# Antibody variants against the UPF0235 protein AVO34_02245

The target is the bacterial UPF0235 protein AVO34_02245. The binder is an antibody Fv, a heavy-chain and a light-chain variable domain. Every structure and every outcome on this page is a model's prediction; nothing here has been measured. Residues are numbered sequentially along each chain as shown.

Target sequence: MADARDGLVTERRLILRHENTMLIKVKVFPQAGQEQIIKKGENSFEVWVKERPIQGQANRAVAKVLAEYFKIPVGNIKLVKGFKQRNKVFEAMVKGQSLK

Starting binder sequence: VH: QVQLVQSGAEVKKPGASVKVSCKASGYTFLVYFISWVRQAPGQGIEWMGWIDNEFGLTNYAQKVQGRVTMTTDRSTSTAYMDLRSLRSDDTAVYYCARQQLVIINGKQFLEGMDVWGQGTTVTVSS VL: DVVMTQSPLSLPVTLGQPASISCRSSQSLLYSDGENYLNWFQQRPGQSPRRLIYKSSTRSSGVPDRFSGSGSGTDFTLKISRVEAEDVGFYYCMQDFEEPLTFGGGTKVEIK

Computed backbone of the complex, before any changes:
Amino acid sequence: MADARDGLVTERRLILRHENTMLIKVKVFPQAGQEQIIKKGENSFEVWVKERPIQGQANRAVAKVLAEYFKIPVGNIKLVKGFKQRNKVFEAMVKGQSLK
Amino acid sequence: QVQLVQSGAEVKKPGASVKVSCKASGYTFLVYFISWVRQAPGQGIEWMGWIDNEFGLTNYAQKVQGRVTMTTDRSTSTAYMDLRSLRSDDTAVYYCARQQLVIINGKQFLEGMDVWGQGTTVTVSS
Amino acid sequence: DVVMTQSPLSLPVTLGQPASISCRSSQSLLYSDGENYLNWFQQRPGQSPRRLIYKSSTRSSGVPDRFSGSGSGTDFTLKISRVEAEDVGFYYCMQDFEEPLTFGGGTKVEIK
Repeated sequence: MADARDGLVTERRLILRHENTMLIKVKVFPQAGQEQIIKKGENSFEVWVKERPIQGQANRAVAKVLAEYFKIPVGNIKLVKGFKQRNKVFEAMVKGQSLK
Repeated sequence: QVQLVQSGAEVKKPGASVKVSCKASGYTFLVYFISWVRQAPGQGIEWMGWIDNEFGLTNYAQKVQGRVTMTTDRSTSTAYMDLRSLRSDDTAVYYCARQQLVIINGKQFLEGMDVWGQGTTVTVSS
Repeated sequence: DVVMTQSPLSLPVTLGQPASISCRSSQSLLYSDGENYLNWFQQRPGQSPRRLIYKSSTRSSGVPDRFSGSGSGTDFTLKISRVEAEDVGFYYCMQDFEEPLTFGGGTKVEIK
């Protein structure tokens, strides 16, 4: 059953599912002395993590750093490309939040 | 080459508003934040807040919270500071300066202020 | 808010002689990365501020080596090894450790 409110709900669900999703390009520097992130361009970052380039460890550390940067839960950050590479792409669900 | 160019001097009456512009050139506007500061005649420098040029996120100093709005126009690489309900003690030179957000070991830092606008004198008098 | 206290307020100096400006913060500016988040700015008469020093001791690009910064934690010093006529103006420290960003009250350097 799809009434006018169903159509509006479908639009809201579509907006909710796809709104504020972005791809983030990251160059990763593992085994760093400090954990660090700096923006290098539009949705493009350099990230230093202390963890070794053992993919599970470094990948989780980078996701945490990105979550802190965007002030969102780490579960909203997913690695989607470059699992075994220094140049990675993450997907972030950023729901219009303030950096405050 | 890298520069911030601000709008010209303004003379306002108490209760009015002023909107100062800050146009960036020579670097990638979206990578940096813009901070706004002011300096009253014969006084020190007071930070007013920043804007994230990419996402439009802002943080305002408590003293001006509720009276200031900072915005950007990405298509012109320009930041704006709108100060409302002007008072005589808002008379100052207003500066924009760029900063870069860096997070180190989980703490945010706004590093930089390496490039400043030339300043915009705002005079509030009855 | 982090309070930044500069001394002296006025510093008359002789050309060619050293000058020293003190800045104190109400809390430590030293972070776990080993850096102090303290900056020094010069403001010549009628001009906007120009950054001289960042991270307490690193000179900005194009700043003469007669300018040096030192100190850690809560106590910081800007030194000019040999004052030149172009060094006249106001000098400000600023902390970028915590928001709101806060400046010292300034030190006026003038030739006596």

## The site

The modelled site centres on target strand residues Gln36 to Gly41, with nearby loops and a short helical stretch, Glu68 to Phe70. It mixes greasy surface (Met22, Ile37, Ile38, Phe45, Tyr69, Phe70) with charges of both signs, notably Lys39, Lys40, Glu35, Glu42 and Glu68.

In the starting design, the heavy chain does most of the work. Its third loop lies along the strand: Gln100 and Val102 cover Ile38, Ile103 pairs backbone to backbone with Ile37, and Asn105 bonds with Gln34 and Glu35. Heavy-chain Glu54 forms a salt bridge with Lys39, and Arg74 forms one with Glu42. From the light chain, only Asp33 makes a steady contact, against Gln34.

Each variant below is compared with the parent sequence, the best design at that point.

## Heavy-chain Glu54→Arg + Gly106→Leu

Glu54, in the second heavy-chain loop, pairs with target Lys39 but also sits near the like-charged Glu42. Gly106, in the third loop, only grazes Glu35 and Glu68.

Binding verdict for Glu54→Arg + Gly106→Leu in the binder: predicted to be much worse, so the parent sequence stays. The model gives no reliable placement for either new side chain. Arg54 would bring a positive charge towards Lys39, a likely problem, but the two mutations are not separated here.

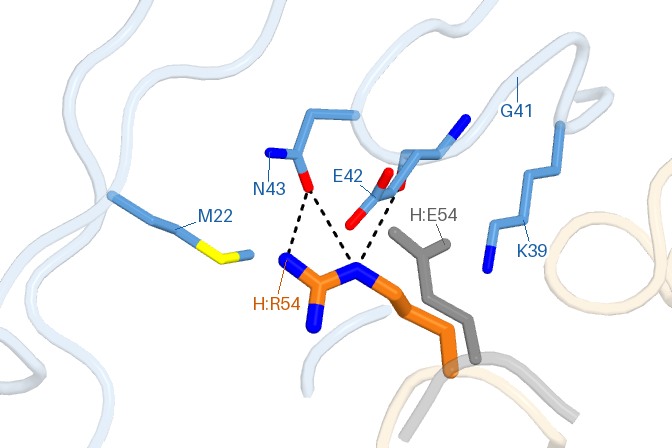
Heavy-chain Glu54→Arg near target Met22, Lys39, Gly41, Glu42 and Asn43, with the old side chain gray, the new one orange and the target blue. Here and below, any dashes link polar atoms that lie close in one sampled model; the text goes by what most predictions agree on, which may be fewer bonds.

## Heavy-chain Glu54→Ser

This variant changes Glu54 alone, the residue that bridges to target Lys39.

Glu54→Ser within the binding region is predicted to disfavor binding to the target, and the parent sequence is kept. Where Ser54 settles is uncertain in the model. Serine is short and uncharged, so it probably cannot replace the salt bridge.

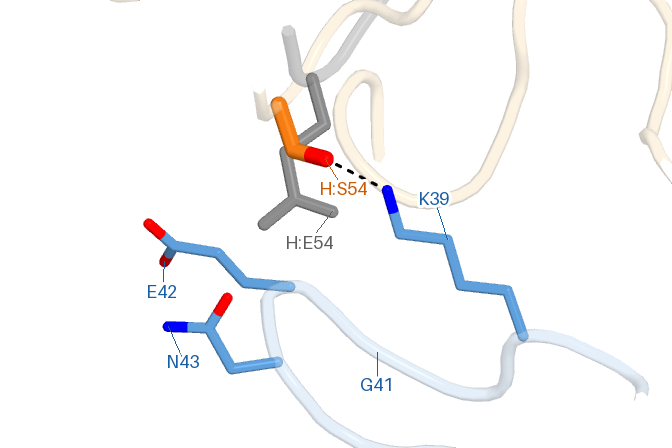
Heavy-chain Glu54→Ser beside target Lys39, Gly41, Glu42 and Asn43.

## Heavy-chain Val102→Ser

Val102 sits in the third heavy-chain loop and packs against target Gln36 and Ile38.

For the variant Val102→Ser, the predicted affinity shows a loss. The parent sequence is unchanged. The new side chain has no dependable modelled position, but serine is smaller and more polar than valine, which likely suits the greasy face of Ile38 less well.

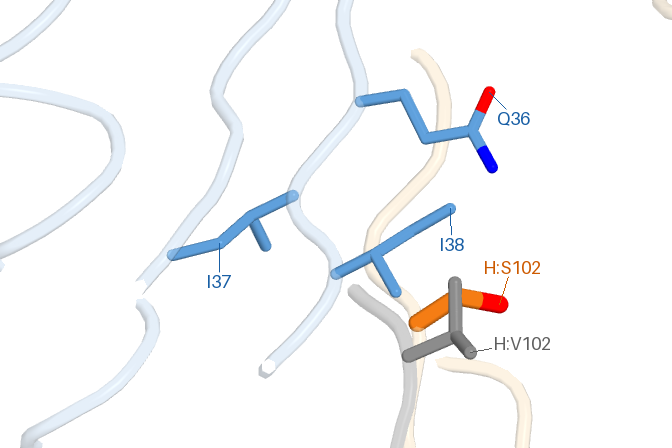
Heavy-chain Val102→Ser over target Gln36, Ile37 and Ile38.

## Heavy-chain Ile103→Arg

Ile103 contributes twice: its backbone bonds with the backbone of target Ile37, and its side chain packs on Ile37 and Tyr69.

Against the target, the Ile103→Arg variant is predicted to perform far worse than the parent sequence, which is retained. The model cannot place Arg103 with confidence. A plausible reason is that a long, charged side chain fits poorly where isoleucine rests on greasy neighbours.

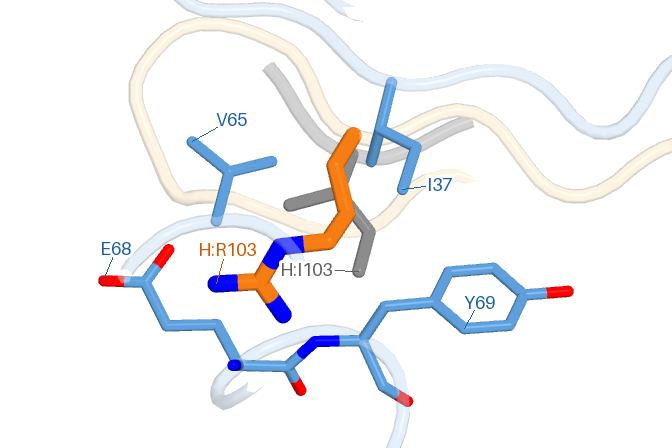
Heavy-chain Ile103→Arg, laid onto the earlier pose, near target Ile37, Val65, Glu68 and Tyr69.

## Heavy-chain Ile104→His

The next residue along, Ile104, packs against target Gln36.

When introduced into this binder, Ile104→His is predicted to impair binding badly, and the parent sequence carries on. No trustworthy pose emerges for His104. Its ring is more polar than isoleucine's side chain and probably covers Gln36 less well.

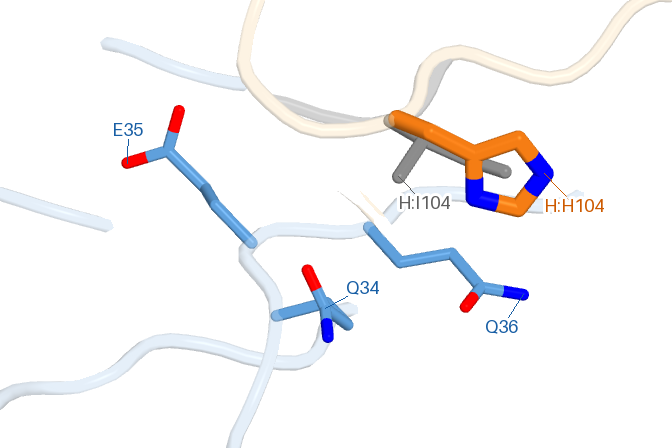
Heavy-chain Ile104→His, laid onto the earlier pose, near target Gln34, Glu35 and Gln36.

## Heavy-chain Gly106→Arg

Gly106 has no side chain and only brushes target Glu35 and Glu68. Both neighbours are acidic, so an arginine here could find partners.

Binding verdict for Gly106→Arg in the binder: predicted to be worse, with the parent sequence kept. Arg106 does form modelled salt bridges with Glu35 and Glu68 and packs on Glu68, yet the whole pose shifts. The new charge pairs apparently do not repay the cost of fitting a large side chain here.

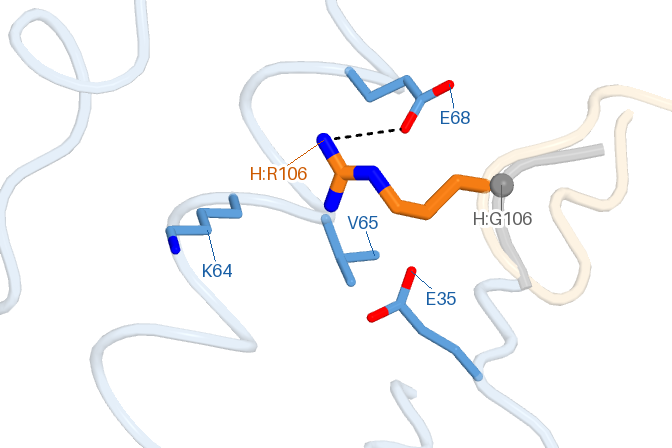
Heavy-chain Gly106→Arg near target Glu35, Lys64, Val65 and Glu68.

## Heavy-chain Asn59→Tyr + Gly106→Pro

Asn59, in the second heavy-chain loop, has no steady contact with the target. Gly106 is the same lightly touching residue as before.

Asn59→Tyr + Gly106→Pro within the binding region is predicted to disfavor binding strongly, so the parent sequence remains. Neither new residue has a reliable pose. Proline is far more rigid than glycine and may disturb the loop, though this pair cannot show which mutation matters.

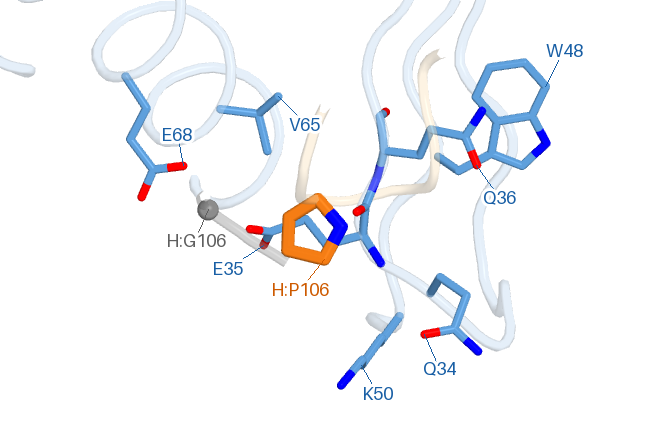
Heavy-chain Gly106→Pro, laid onto the earlier pose, near target Gln34, Glu35, Gln36, Trp48, Lys50, Val65 and Glu68.

## Heavy-chain Phe55→Met + light-chain Asp33→Ser

Heavy-chain Phe55 makes slight contact with target Lys39. Light-chain Asp33 packs on Gln34.

For the variant Phe55→Met + Asp33→Ser, the predicted affinity shows a loss, and the parent sequence stands. The model is unsure where either replacement sits, so the contacts do not reveal whether one chain or both are responsible.

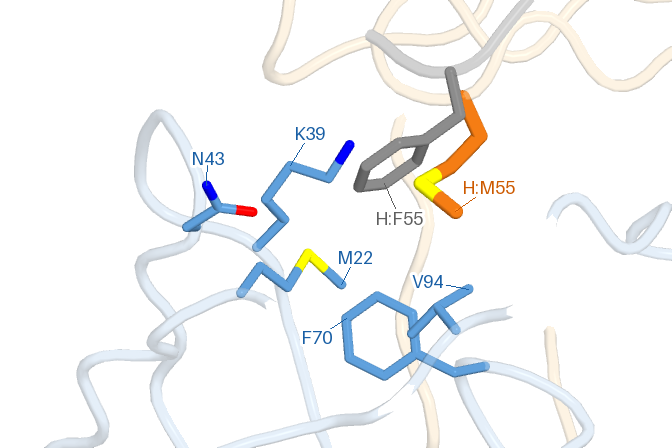
Heavy-chain Phe55→Met, laid onto the earlier pose, near target Met22, Lys39, Asn43, Phe70 and Val94.

## Light-chain Ser32→Lys

Ser32, in the first light-chain loop, lightly touches target Gln34.

Against the target, the Ser32→Lys variant is predicted to perform on par with the parent sequence, which is not replaced. Lys32 has no steady contact, and the pose shifts: light-chain Asp33 leaves Gln34 while heavy-chain Leu57 packs on target Ile15. One contact gained for one lost may explain the balance.

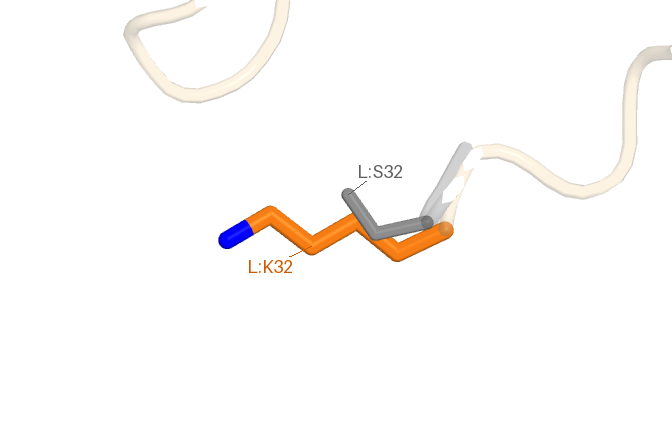
Light-chain Ser32→Lys, with the old binder laid onto the new pose and no target residue close enough to draw.

## Heavy-chain Leu57→Met

Leu57, in the second heavy-chain loop, has no steady contact with the target in the parent sequence.

When introduced into this binder, Leu57→Met is predicted to improve binding, and it is carried forward into the new parent sequence. The contacts do not explain why: Met57 still touches nothing steadily, and the bond between heavy-chain Asn105 and target Gln34 disappears from the model.

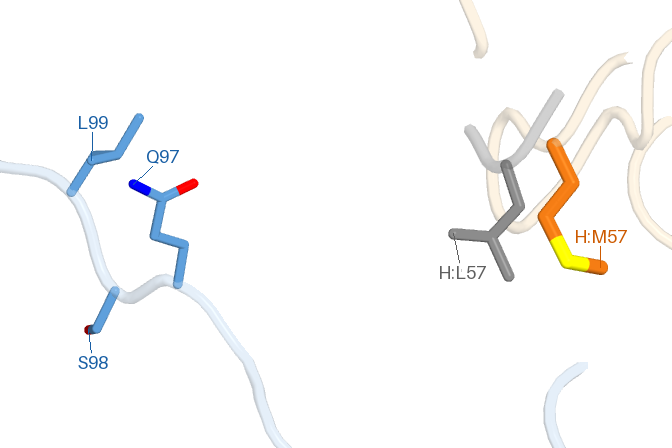
Heavy-chain Leu57→Met near target Gln97, Ser98 and Leu99.

## Heavy-chain Asn105→Val

In the current parent, Asn105 is tied to target Glu35 twice: backbone to backbone, and from its side chain to Glu35's backbone.

Binding verdict for Asn105→Val in the binder: predicted to be far worse, so Asn105 stays. Val105 has no dependable pose. Valine's side chain cannot hydrogen bond, so the side-chain tie to Glu35 is presumably lost.

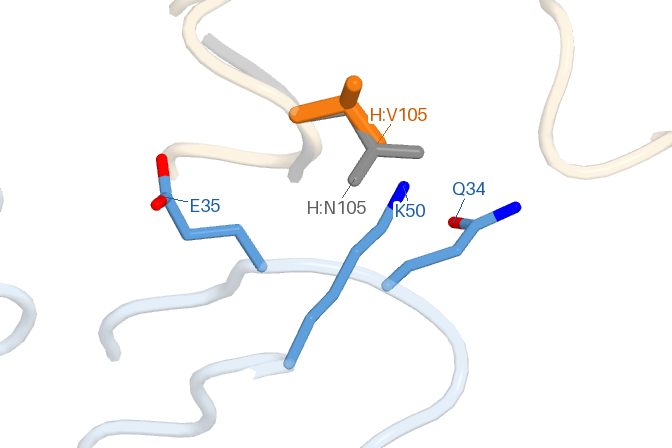
Heavy-chain Asn105→Val near target Gln34, Glu35 and Lys50.

## Light-chain Glu98→Gln

Glu98 lies in the third light-chain loop, without steady contact to the target.

Glu98→Gln within the binding region is predicted to have a neutral influence on binding, and the parent sequence is kept. Gln98 also makes no steady contact. Removing a charge that has no partner on the target would be expected to change little.

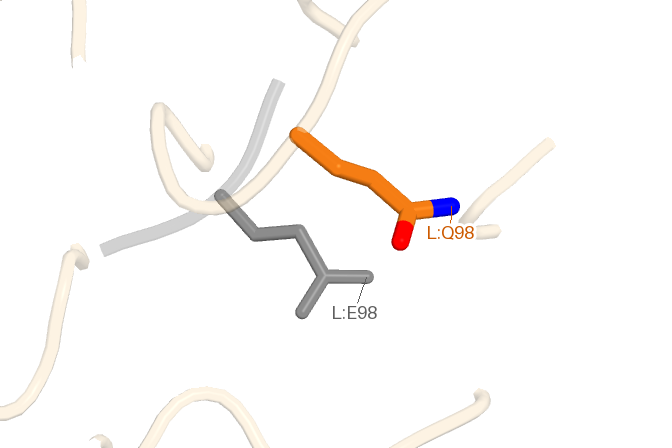
Light-chain Glu98→Gln, with no target residue close enough to draw.

## Heavy-chain Val31→Ile + Ile104→Asp

Val31, in the first heavy-chain loop, packs on target Lys40 and Gly41. Ile104 now packs on both Gln34 and Gln36.

For the variant Val31→Ile + Ile104→Asp, the predicted affinity shows a large loss; neither mutation is adopted. Both new side chains lack a reliable pose. Asp104 is short and charged, so it probably covers the glutamines poorly, but the effect of Ile31 is not isolated.

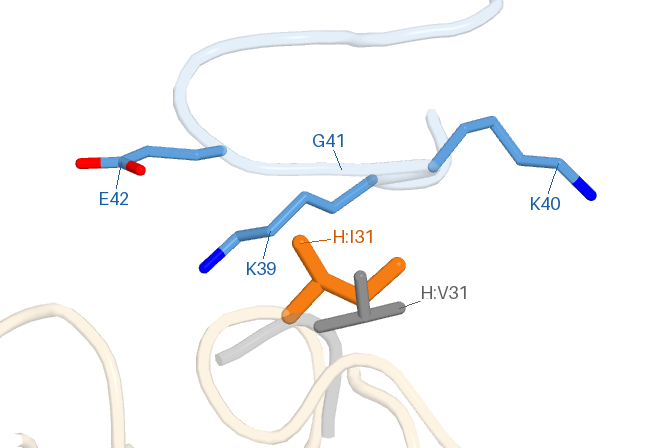
Heavy-chain Val31→Ile, laid onto the earlier pose, near target Lys39, Lys40, Gly41 and Glu42.

## Heavy-chain Phe55→Tyr

Phe55 now packs on target Phe70, at the helical edge of the site.

Against the target, the Phe55→Tyr variant is predicted to perform better than the parent sequence and becomes the new parent. Tyr55 keeps Phe70, adds packing on Met22 and Asn43, and hydrogen bonds to Asn43. Tyrosine retains the aromatic ring and adds a polar group, which likely accounts for the gain.

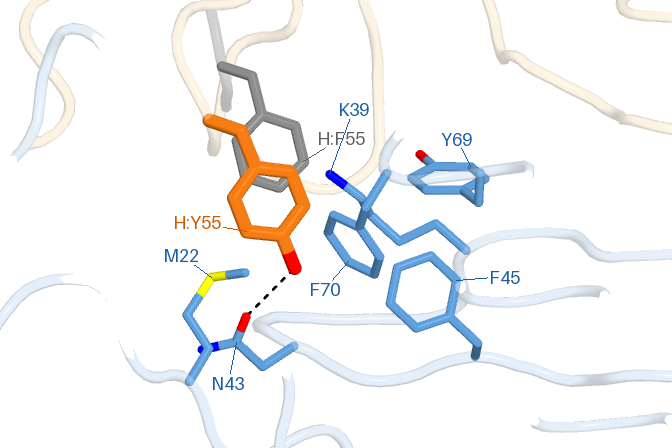
Heavy-chain Phe55→Tyr near target Met22, Lys39, Asn43, Phe45, Tyr69 and Phe70.

## Heavy-chain Ile104→Lys

Ile104 packs on target Gln34 and Gln36.

When introduced into this binder, Ile104→Lys is predicted to have no real effect on binding, and the parent sequence keeps isoleucine. Lys104 still packs on Gln36 but no longer on Gln34. The long carbon chain of lysine may stand in for much of the isoleucine.

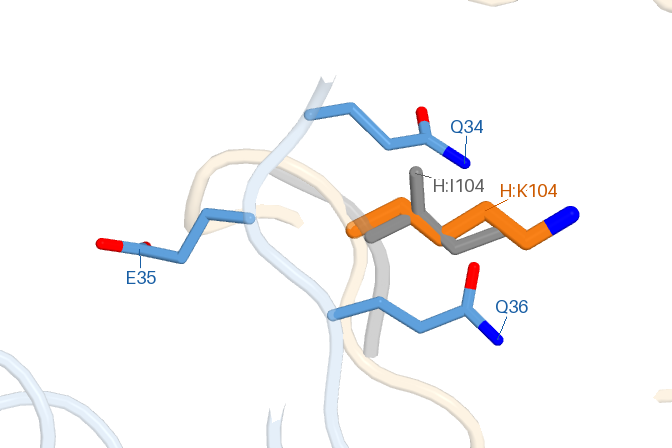
Heavy-chain Ile104→Lys near target Gln34, Glu35 and Gln36.

## Heavy-chain Asp52→Glu

Asp52, in the second heavy-chain loop, forms a salt bridge with target Lys39.

Binding verdict for Asp52→Glu in the binder: predicted to be worse, so aspartate is retained. Glu52 keeps the salt bridge. Elsewhere, Met57 gains packing on Tyr69 and Phe70, and Ile103 on Glu68, while Gln100 and Val102 both lose Ile38. The longer acid may sit less comfortably and disturb that strand contact.

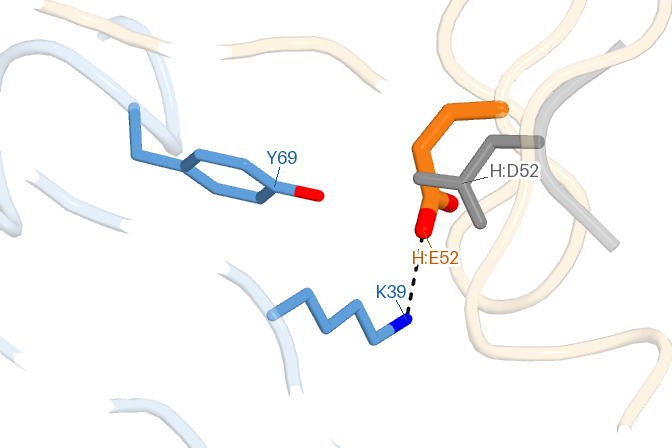
Heavy-chain Asp52→Glu near target Lys39 and Tyr69.

## Heavy-chain Phe33→Gly + Met57→Phe

Phe33, in the first heavy-chain loop, barely reaches target Tyr69. Met57 has no steady contact in the parent sequence.

Phe33→Gly + Met57→Phe within the binding region is predicted to favor binding to the target, and both mutations are carried forward. Phe57 packs on Tyr69 and Phe70, while Gly33 touches nothing steadily. Val31 gains Lys40, and Tyr55 loses its packing on Asn43. The aromatic contacts of Phe57 plausibly help, but the two mutations are not tested apart.

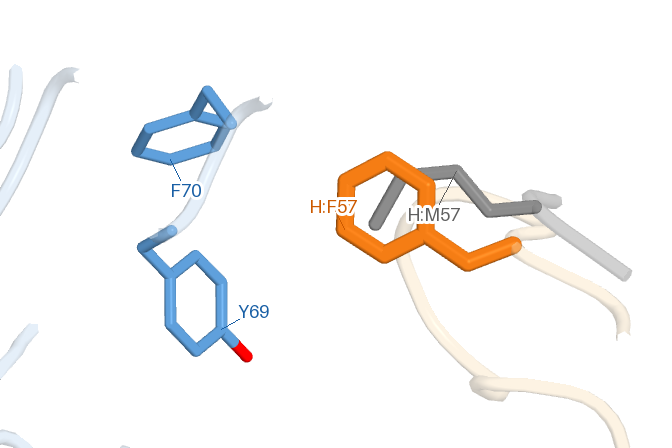
Heavy-chain Met57→Phe near target Tyr69 and Phe70.

## The final design

This last variant is the overall best, predicted to be far better than the start. It carries three heavy-chain changes: Phe33→Gly, Phe55→Tyr and Leu57→Phe, the last reached by way of methionine.

Final binder sequence: VH: QVQLVQSGAEVKKPGASVKVSCKASGYTFLVYGISWVRQAPGQGIEWMGWIDNEYGFTNYAQKVQGRVTMTTDRSTSTAYMDLRSLRSDDTAVYYCARQQLVIINGKQFLEGMDVWGQGTTVTVSS VL: DVVMTQSPLSLPVTLGQPASISCRSSQSLLYSDGENYLNWFQQRPGQSPRRLIYKSSTRSSGVPDRFSGSGSGTDFTLKISRVEAEDVGFYYCMQDFEEPLTFGGGTKVEIK

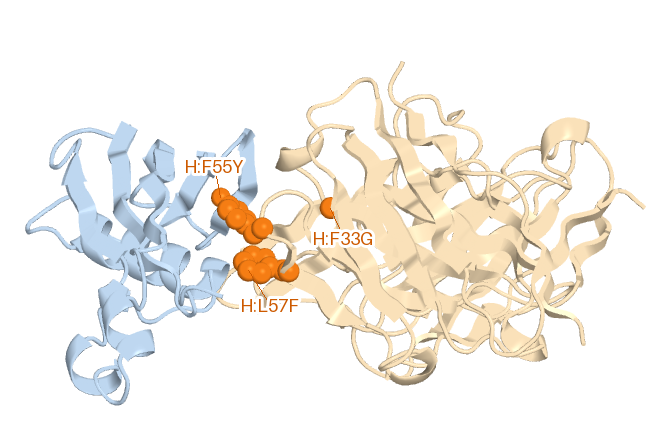
The whole final complex, with the target pale blue, the binder pale orange and the side chains that differ from the start as orange spheres.

## What this target wants from a binder

The predictions favor a heavy-chain third loop that stays close to the original along the target strand. Position 102 wants a small greasy residue over Ile38, and 103 a greasy one on Ile37 and Tyr69. Position 104 accepts isoleucine or lysine, but not histidine; aspartate also fares badly, though only tested beside Val31→Ile. Asparagine at 105 is worth keeping for its ties to Glu35. Glycine is favored at 106: arginine does worse alone, and leucine and proline do worse in pairs.

In the second loop, the predictions favor acids facing Lys39: glutamate at 54, and aspartate rather than glutamate at 52. Tyrosine at 55 suits the patch around Met22, Asn43 and Phe70. At 57, methionine is preferred to leucine for no visible reason, and phenylalanine looks better still against Tyr69 and Phe70, with the doubt that it arrives together with Gly33.

The light chain appears to matter less. Changes at 32 and 98 are neutral, and Asp33 is never tested alone. The main things to avoid are losing the negative charge at 54, putting polar or charged groups in place of Val102 or Ile103, and adding bulk at 106, even when it finds a charged partner.